Interviewer: The target is FAD assembly factor SdhE from Alphaproteobacteria: MTSEKLSNRARRLIYQASYTGMKETDLLLGHFAKVHLPDLNDNELDDFEALLKVGDPIIYAWVMEKEPVPMHYNTRVFQLIKKFKKI

The starting antibody Fv, numbered sequentially along each chain, is: VH: QVKLVESGGGVVQPGRSLRLSCEASGFDDDYYGMHWVRQAPGKGLEWVAVIYFDVDEKYYADSVKGRFTISRDNSKNTVFMQMDSLRAEDTAVYYCHRRQGESGNLFDYWGQGTLVTVSS VL: DIQMTQSPSTLSASVGDRVTITCRASQSIFNSLAWYQQKAGKAPKLLIYKSSTLQSGVPSRFSGSGSETDFTLTISSLQPDDVATYYCQQRFDIKRTFGQGTKVEIK

Here is the predicted structure of the unmutated complex.
Amino acid sequence: MTSEKLSNRARRLIYQASYTGMKETDLLLGHFAKVHLPDLNDNELDDFEALLKVGDPIIYAWVMEKEPVPMHYNTRVFQLIKKFKKI
Amino acid sequence: QVKLVESGGGVVQPGRSLRLSCEASGFDDDYYGMHWVRQAPGKGLEWVAVIYFDVDEKYYADSVKGRFTISRDNSKNTVFMQMDSLRAEDTAVYYCHRRQGESGNLFDYWGQGTLVTVSS
Amino acid sequence: DIQMTQSPSTLSASVGDRVTITCRASQSIFNSLAWYQQKAGKAPKLLIYKSSTLQSGVPSRFSGSGSETDFTLTISSLQPDDVATYYCQQRFDIKRTFGQGTKVEIK
């Protein structure tokens, strides 16, 4: 696995969160990424990236508590996103 | 090398305008937001505004909203803050500030500050 | 807006003392809190982010703790170089509000 500069990785993830998905979820994830990704470590960025790959309808259902989040995706980053949505 | 330099401060009367500049050099991307933070003489730090370059989003503190406008030039090296309808309480040192990731580490960069004095 | 309340406003201690500064948020900010040090005439310097993560190059005598609404900056053994004003800052919201500051002096 090639080590990537944090700024390049964060830039790609912000773009993916902001421009590749659906309305409300992508706005939430795009804003979250701008505010919080600069302070995340590599493991936390891995967790965010894995979450993005799940797809917006599923993420929305988890964040809005329409469905229980699987243990594998119930990370500190996910809990932070849930808290962020209440602002 | 990485550097932020503010300029454009000065002494102005209330109701007048000033434009501050923040010149960034040595940064290898512009994904991080550029923030303005001010400090009145003998007082604490106050967050003022941010611009995010990749989506041209801008956010302001309530104390300056409608009077201050943050922008950048097309070269991406300079961020501006247009300050209109200045008041005595806007007297402060104004800093620009951002983060940068380098070699797997996160760094926090600040300029030296530029003084704005609003007085009769 | 999220308000940040620091205490004390001023603190005097002797070299070698353990110093504790507190910061309270008006709502939960999870762990999205930073501590800054500012010496007279200088720009702020980041000490701690994410509540307890030490910024590169900061001495290990600085530590941070807390979560949600209550946060603490600790200097385990105060040094003369630590005379400064300290600010907490929330980074949970886009509007990154600061506490009022705590001035640390040596007796």

Designer: Nothing here is measured; every structure and effect on binding is a model's prediction.

Interviewer: The first round makes heavy p.Tyr31Glu with light p.Phe30Val and p.Asn31Asp. Tyr31 rests on target Ser7, Ala10, Arg11 and Ile14, Phe30 on Gln79, Leu80 and Lys83, and Asn31 has no stable contact. Rate this as positive, negative or null for affinity.

Designer: Positive, by prediction, so this becomes the working design. Glu31 has no lasting contact here, Val30 keeps Leu80 and Lys83, and light Asp31 forms a salt bridge with target Arg76. That charge pairing may help, though the replacements aren't separated.

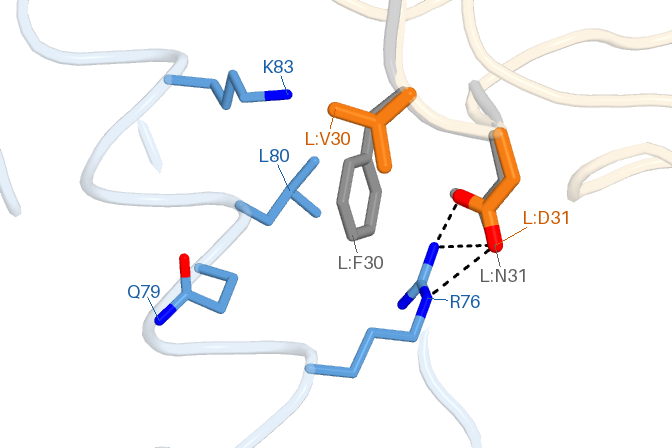
Light p.Phe30Val and p.Asn31Asp with target Arg76, Gln79, Leu80 and Lys83; old side chains are gray, new ones orange and target residues blue. These views use one predicted model apiece and draw its polar contacts as dashes; the discussion ignores those that don't recur across predictions.

Interviewer: Next come heavy p.Tyr32Phe and light p.Asp93Ser. Tyr32 touches target Leu6, Ala10 and Pro38; Asp93 grazes Val35 and Ile87. Might this bind more poorly?

Designer: No; predicted binding is similar, and neither is kept. Phe32 retains Ala10 and Pro38, and Ser93 stays peripheral, suggesting the hydroxyl and the charge matter little here.

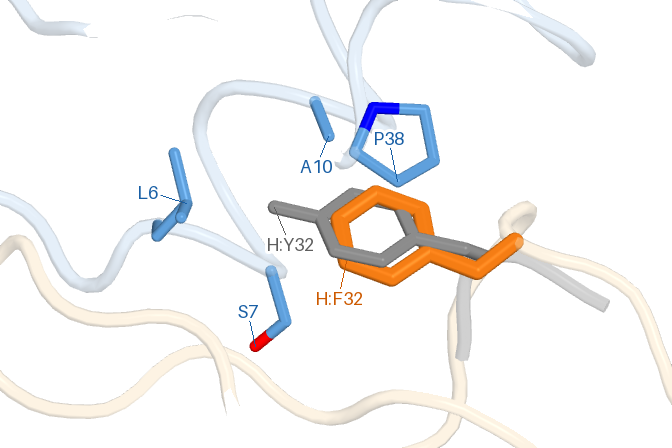
Heavy p.Tyr32Phe with target Leu6, Ser7, Ala10 and Pro38.

Interviewer: Judge heavy p.Phe53Ser with light p.Ser32Asp, p.Lys50Tyr and p.Asp93Asn. Lys50 pairs with target Glu44 and hydrogen-bonds to Asp39's backbone; the others touch little or nothing. Does binding drop?

Designer: Yes, it is predicted to drop sharply, so they are discarded. The antibody can't be placed reliably, and losing the Glu44 salt bridge is only one possible cause.

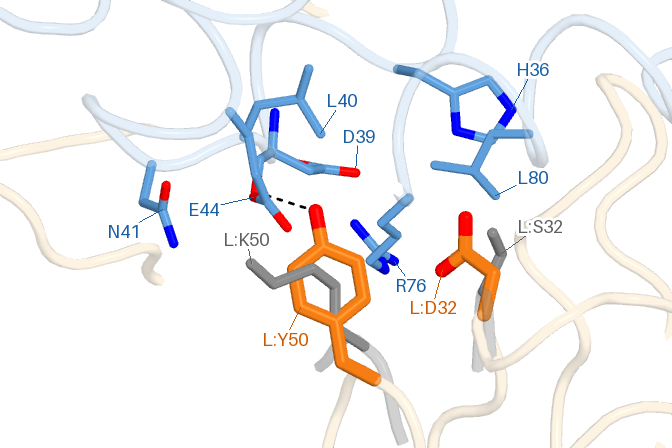
Light p.Lys50Tyr and p.Ser32Asp with target His36, Asp39, Glu44 and Arg76.

Interviewer: What verdict would you give heavy p.Asp28Met and p.Gln100Gly with light p.Asp93Phe and p.Ile94Phe? Ile94 lies against target Val35; the rest make little or no contact.

Designer: Neutral; modelled binding is flat, and the working design stands. Phe93 reaches target Phe84 and Ile87, and Phe94 covers His31 and Val35, so extra contact needn't bring a gain.

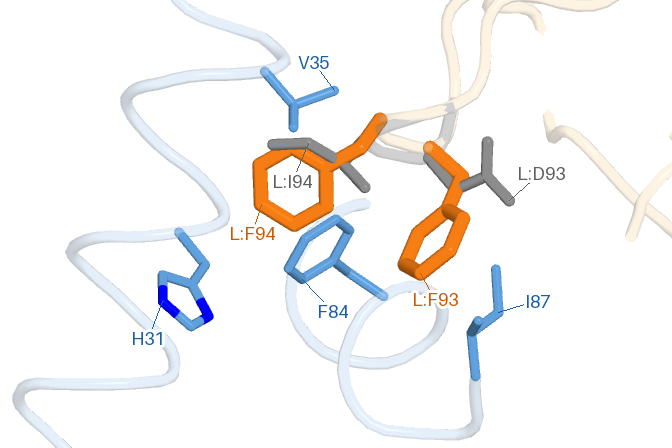
Light p.Asp93Phe and p.Ile94Phe with target His31, Val35, Phe84 and Ile87.

Interviewer: Rate heavy p.Asp28Thr and p.Phe107Lys with light p.Phe92Leu. Asp28 skims target Lys5 and Phe107 has no stable contact. Phe92 sits against Leu80, Lys83 and Phe84, its backbone bonded to His36.

Designer: Most likely positive for predicted affinity, and all are carried forward. Leu92 keeps those contacts, so this largely hydrophobic patch apparently needs no ring. The heavy replacements stay off the target, the pose shifts, and several light-chain contacts with Asp39 disappear, leaving the gain unexplained.

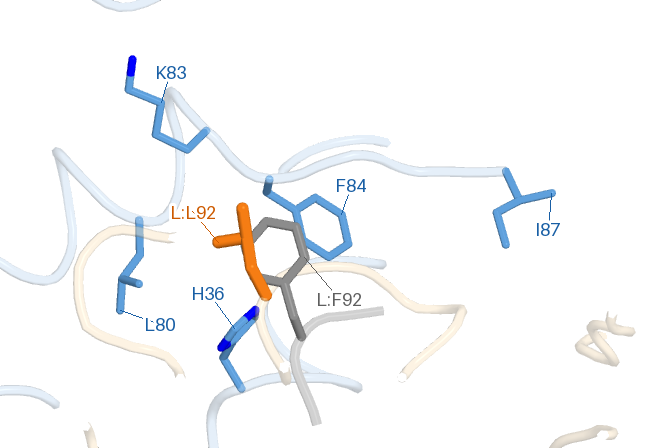
Light p.Phe92Leu with target His36, Leu80, Lys83, Phe84 and Ile87.

Interviewer: Heavy Tyr52 leans on target Lys34, and light Val30 on Gln79, Leu80 and Lys83. Might heavy p.Tyr52Gly with light p.Val30Gly bind more poorly?

Designer: Yes, much poorer binding is expected, and both are dropped. Gly52 loses contact and Gly30 only brushes Lys83. Removing side chains probably leaves gaps and loosens the loops.

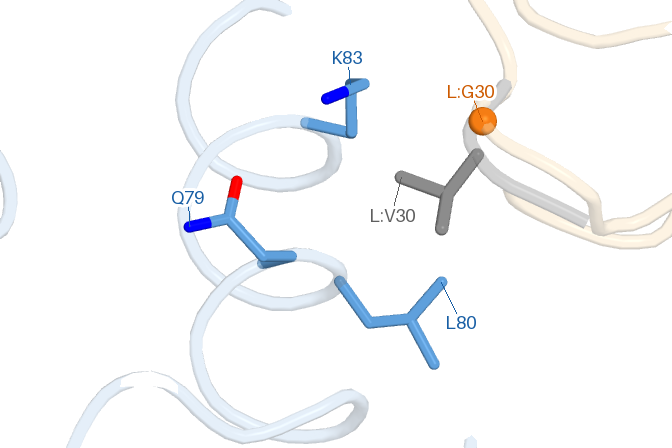
Light p.Val30Gly with target Gln79, Leu80 and Lys83.

Interviewer: Judge heavy p.Tyr52Asp and p.Arg99His with light p.Lys95Ala. Tyr52 meets target Lys34, Arg99 pairs with Asp39, and Lys95 has no steady partner. Does binding fall?

Designer: Yes, it falls in the model, so none stays. Asp52 hardly reaches Lys34 despite the opposite charge, and His99 touches Pro38 without the salt bridge. Either loss could be responsible.

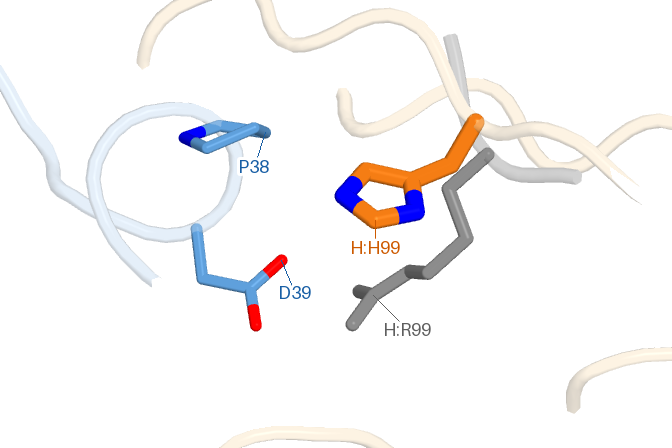
Heavy p.Arg99His with target Pro38 and Asp39.

Interviewer: Your verdict on heavy p.Glu31Asp and p.Glu57Lys with light p.Gln27Asp? Glu31 now touches target Lys5 and pairs with Arg11, Glu57 pairs with Lys34, and Gln27 has no stable contact.

Designer: Unfavourable; computed binding goes down, and they are set aside. Both salt bridges vanish. Aspartate may be too short to reach Arg11, and Lys57 puts positive charge where Lys34 had an acidic partner.

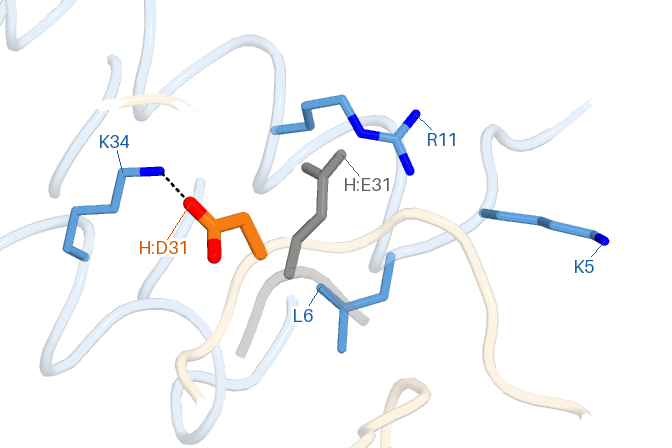
Heavy p.Glu31Asp with target Lys5, Leu6, Arg11 and Lys34.

Interviewer: Rate heavy p.Tyr32Ser, p.Tyr59Phe and p.Leu106Phe with light p.Lys95Arg. Tyr32 touches target Leu6 and Pro38, Tyr59 hydrogen-bonds to His31, Leu106 grazes Pro38 and Asp39, and Lys95 is unengaged.

Designer: Null, most likely, for predicted affinity, so nothing is adopted. The pose shifts and Phe59 still touches His31. Phe106 covers Leu6, Ser7, Ala10 and Pro38, perhaps compensating for the ring lost at heavy 32.

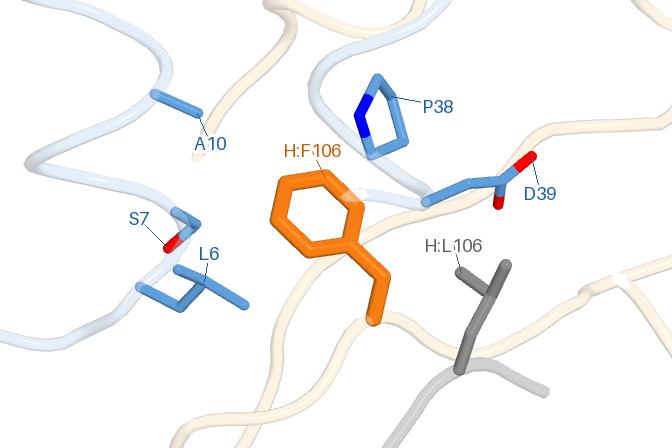
Heavy p.Leu106Phe with target Leu6, Ser7, Ala10, Pro38 and Asp39.

Interviewer: Take heavy p.Arg99Lys and p.Ser103Leu with light p.Asp31Leu. Arg99 pairs with target Asp39, Ser103 skims Asn41 and Asp42, and Asp31 pairs with Arg76. Might binding be poorer?

Designer: Yes, far poorer by prediction, and the working design stays. No dependable pose emerges. Leucines facing polar target residues may be to blame, particularly as one cannot pair with Arg76.

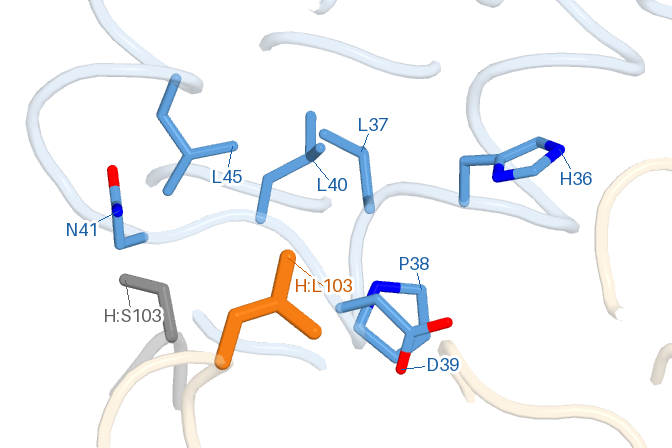
Heavy p.Ser103Leu, laid onto the earlier design's pose, with target Pro38, Asp39, Leu40 and Asn41.

Interviewer: Judge heavy p.Asp29Tyr and p.Glu31Phe with light p.Ser32Asn. Glu31 pairs with target Arg11, Asp29 grazes Lys5 and Ser7, and Ser32 grazes His36, Arg76 and Leu80. Does binding drop?

Designer: Yes, steeply in the model, so they go. The placement is too uncertain to read contacts, but removing two acids beside a basic stretch of target is a plausible cost.

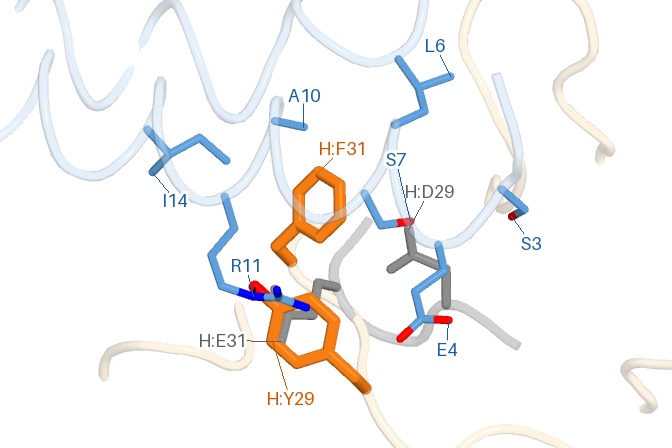
Heavy p.Glu31Phe and p.Asp29Tyr with target Glu4, Leu6, Ser7 and Arg11.

Interviewer: What verdict for heavy p.Asp30Gln and p.Glu31Ser with light p.Lys50Pro and p.Arg91Tyr? Glu31 and Lys50 pair with target Arg11 and Glu44 respectively; Asp30 and Arg91 touch little or nothing.

Designer: Strongly unfavourable; predicted binding goes down, and none is kept. There is no trustworthy pose. Neither serine nor proline can form those salt bridges, and proline may distort its loop.

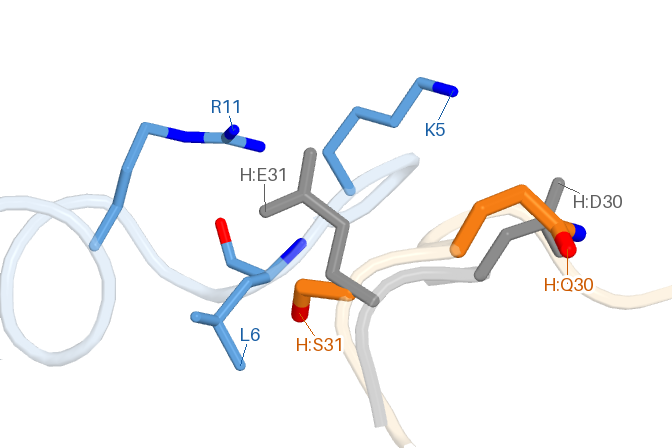
Heavy p.Glu31Ser and p.Asp30Gln, laid onto the earlier design's pose, with target Lys5, Leu6 and Arg11.

Interviewer: Rate heavy p.Tyr52Pro and p.Arg99Phe with light p.Lys50Asp and p.Asp93Asn. Tyr52 meets target Lys34, Arg99 pairs with Asp39, Lys50 pairs with Glu44 near Arg76, and Asp93 skims Ile87.

Designer: Negative, the model suggests, so the working design holds. Asp50 pairs with Arg76 but faces Glu44, trading one repulsion for another. Pro52 loses contact and Phe99 touches Asp39 without a charge, probably outweighing Asn93's new bond to Lys85's backbone.

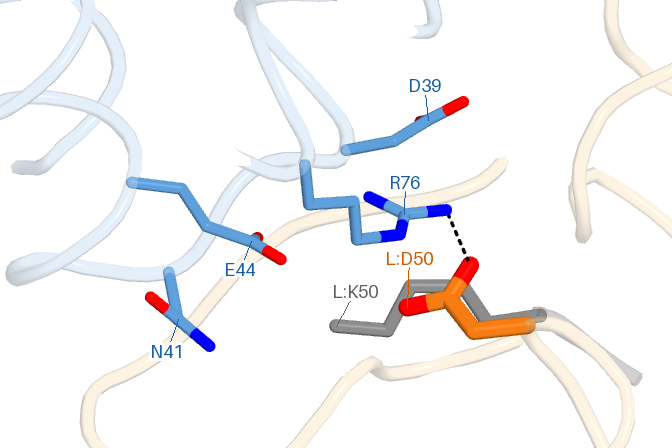
Light p.Lys50Asp with target Asp39, Asn41, Glu44 and Arg76.

Interviewer: Now heavy p.Asp29Phe, p.Gly33Leu, p.Gln100Gly and p.Glu102Asn. Asp29 brushes target Lys5 and Ser7; the others have no stable contact. Might this bind more poorly?

Designer: No; it is predicted to bind better and becomes the working design. The pose shifts, Leu33 meets target Pro38, and heavy Tyr52 bonds to Lys34's backbone. The other replacements touch little or nothing. Leu33's hydrophobic contact may help, but isn't isolated.

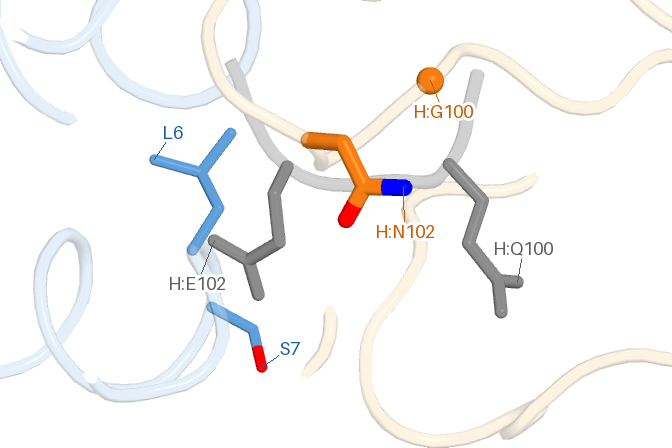
Heavy p.Glu102Asn and p.Gln100Gly with target Leu6 and Ser7.

Interviewer: Judge heavy p.Gly101Leu with light p.Asp31Glu, p.Ser32Ala and p.Ile94Val. Gly101 grazes target Leu6 and Pro38, Asp31 pairs with Arg76, Ser32 skims His36, Arg76 and Leu80, and Ile94 touches Val35. Does binding drop?

Designer: Yes, a large drop is predicted, and they are discarded. With no reliable pose, the cause is uncertain. The light replacements are conservative, so leucine crowding the glycine's space is one suspect.

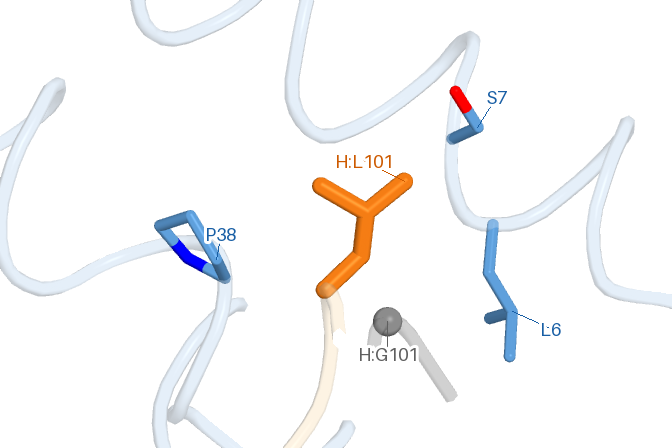
Heavy p.Gly101Leu with target Leu6, Ser7 and Pro38.

Interviewer: Your verdict on light p.Arg91Ala and p.Asp93Ser? Arg91 now only grazes target His36, and Asp93 rests on Ile87.

Designer: Favourable; predicted binding goes up, and both stay. Ala91 still grazes His36 and Ser93 loses contact. Heavy Val2, Gly26 and Phe27 engage target Ser3 or Glu4, while some contacts with Lys34 and Val35 disappear. Since p.Asp93Ser appeared in a neutral round earlier, removing an unpaired arginine may matter more, though the background differs.

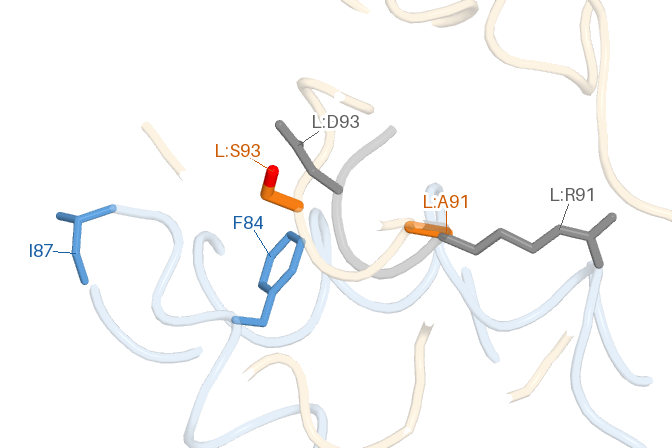
Light p.Asp93Ser and p.Arg91Ala with target Phe84 and Ile87.

Interviewer: Which design is best overall?

Designer: That one, predicted to bind far better than the start, with moderate confidence in its interface: VH: QVKLVESGGGVVQPGRSLRLSCEASGFTFDEYLMHWVRQAPGKGLEWVAVIYFDVDEKYYADSVKGRFTISRDNSKNTVFMQMDSLRAEDTAVYYCHRRGGNSGNLKDYWGQGTLVTVSS VL: DIQMTQSPSTLSASVGDRVTITCRASQSIVDSLAWYQQKAGKAPKLLIYKSSTLQSGVPSRFSGSGSETDFTLTISSLQPDDVATYYCQQALSIKRTFGQGTKVEIK

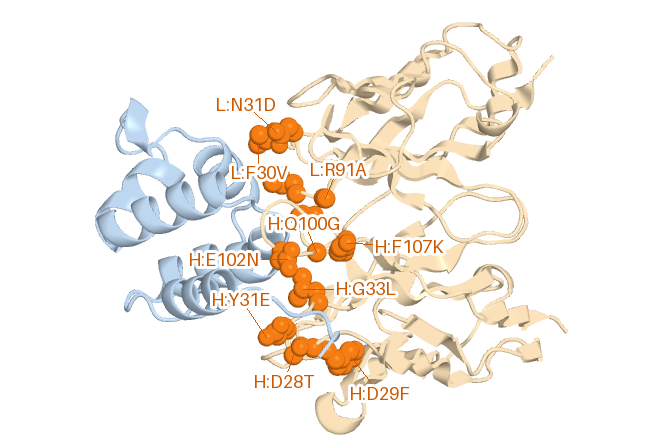
The final complex, target pale blue and binder pale orange, with side chains that differ from the start as orange spheres.

Interviewer: What does this target want from a binder?

Designer: The predictions favour matched charges: heavy Glu31 for target Arg11, heavy Arg98 for Glu4, light Asp31 for Arg76 and light Lys50 for Glu44. They favour aliphatic side chains at light 30 and 92 against Leu80 and Lys83, and at heavy 33 and light 94 against Val35, with a ring at heavy 52 beside Lys34. Backbone hydrogen bonds join heavy 26 to 28 to Ser3 and Glu4, heavy Gly101 to Pro38, and light Leu92 to His36.

They disfavour breaking those charge pairs, cutting contact residues back to glycine, and possibly adding bulk at heavy 101 or 103. Every round replacing heavy Tyr52, heavy Arg99 or light Ser32 also fares worse. Because replacements always come in groups, each of these preferences remains an inference.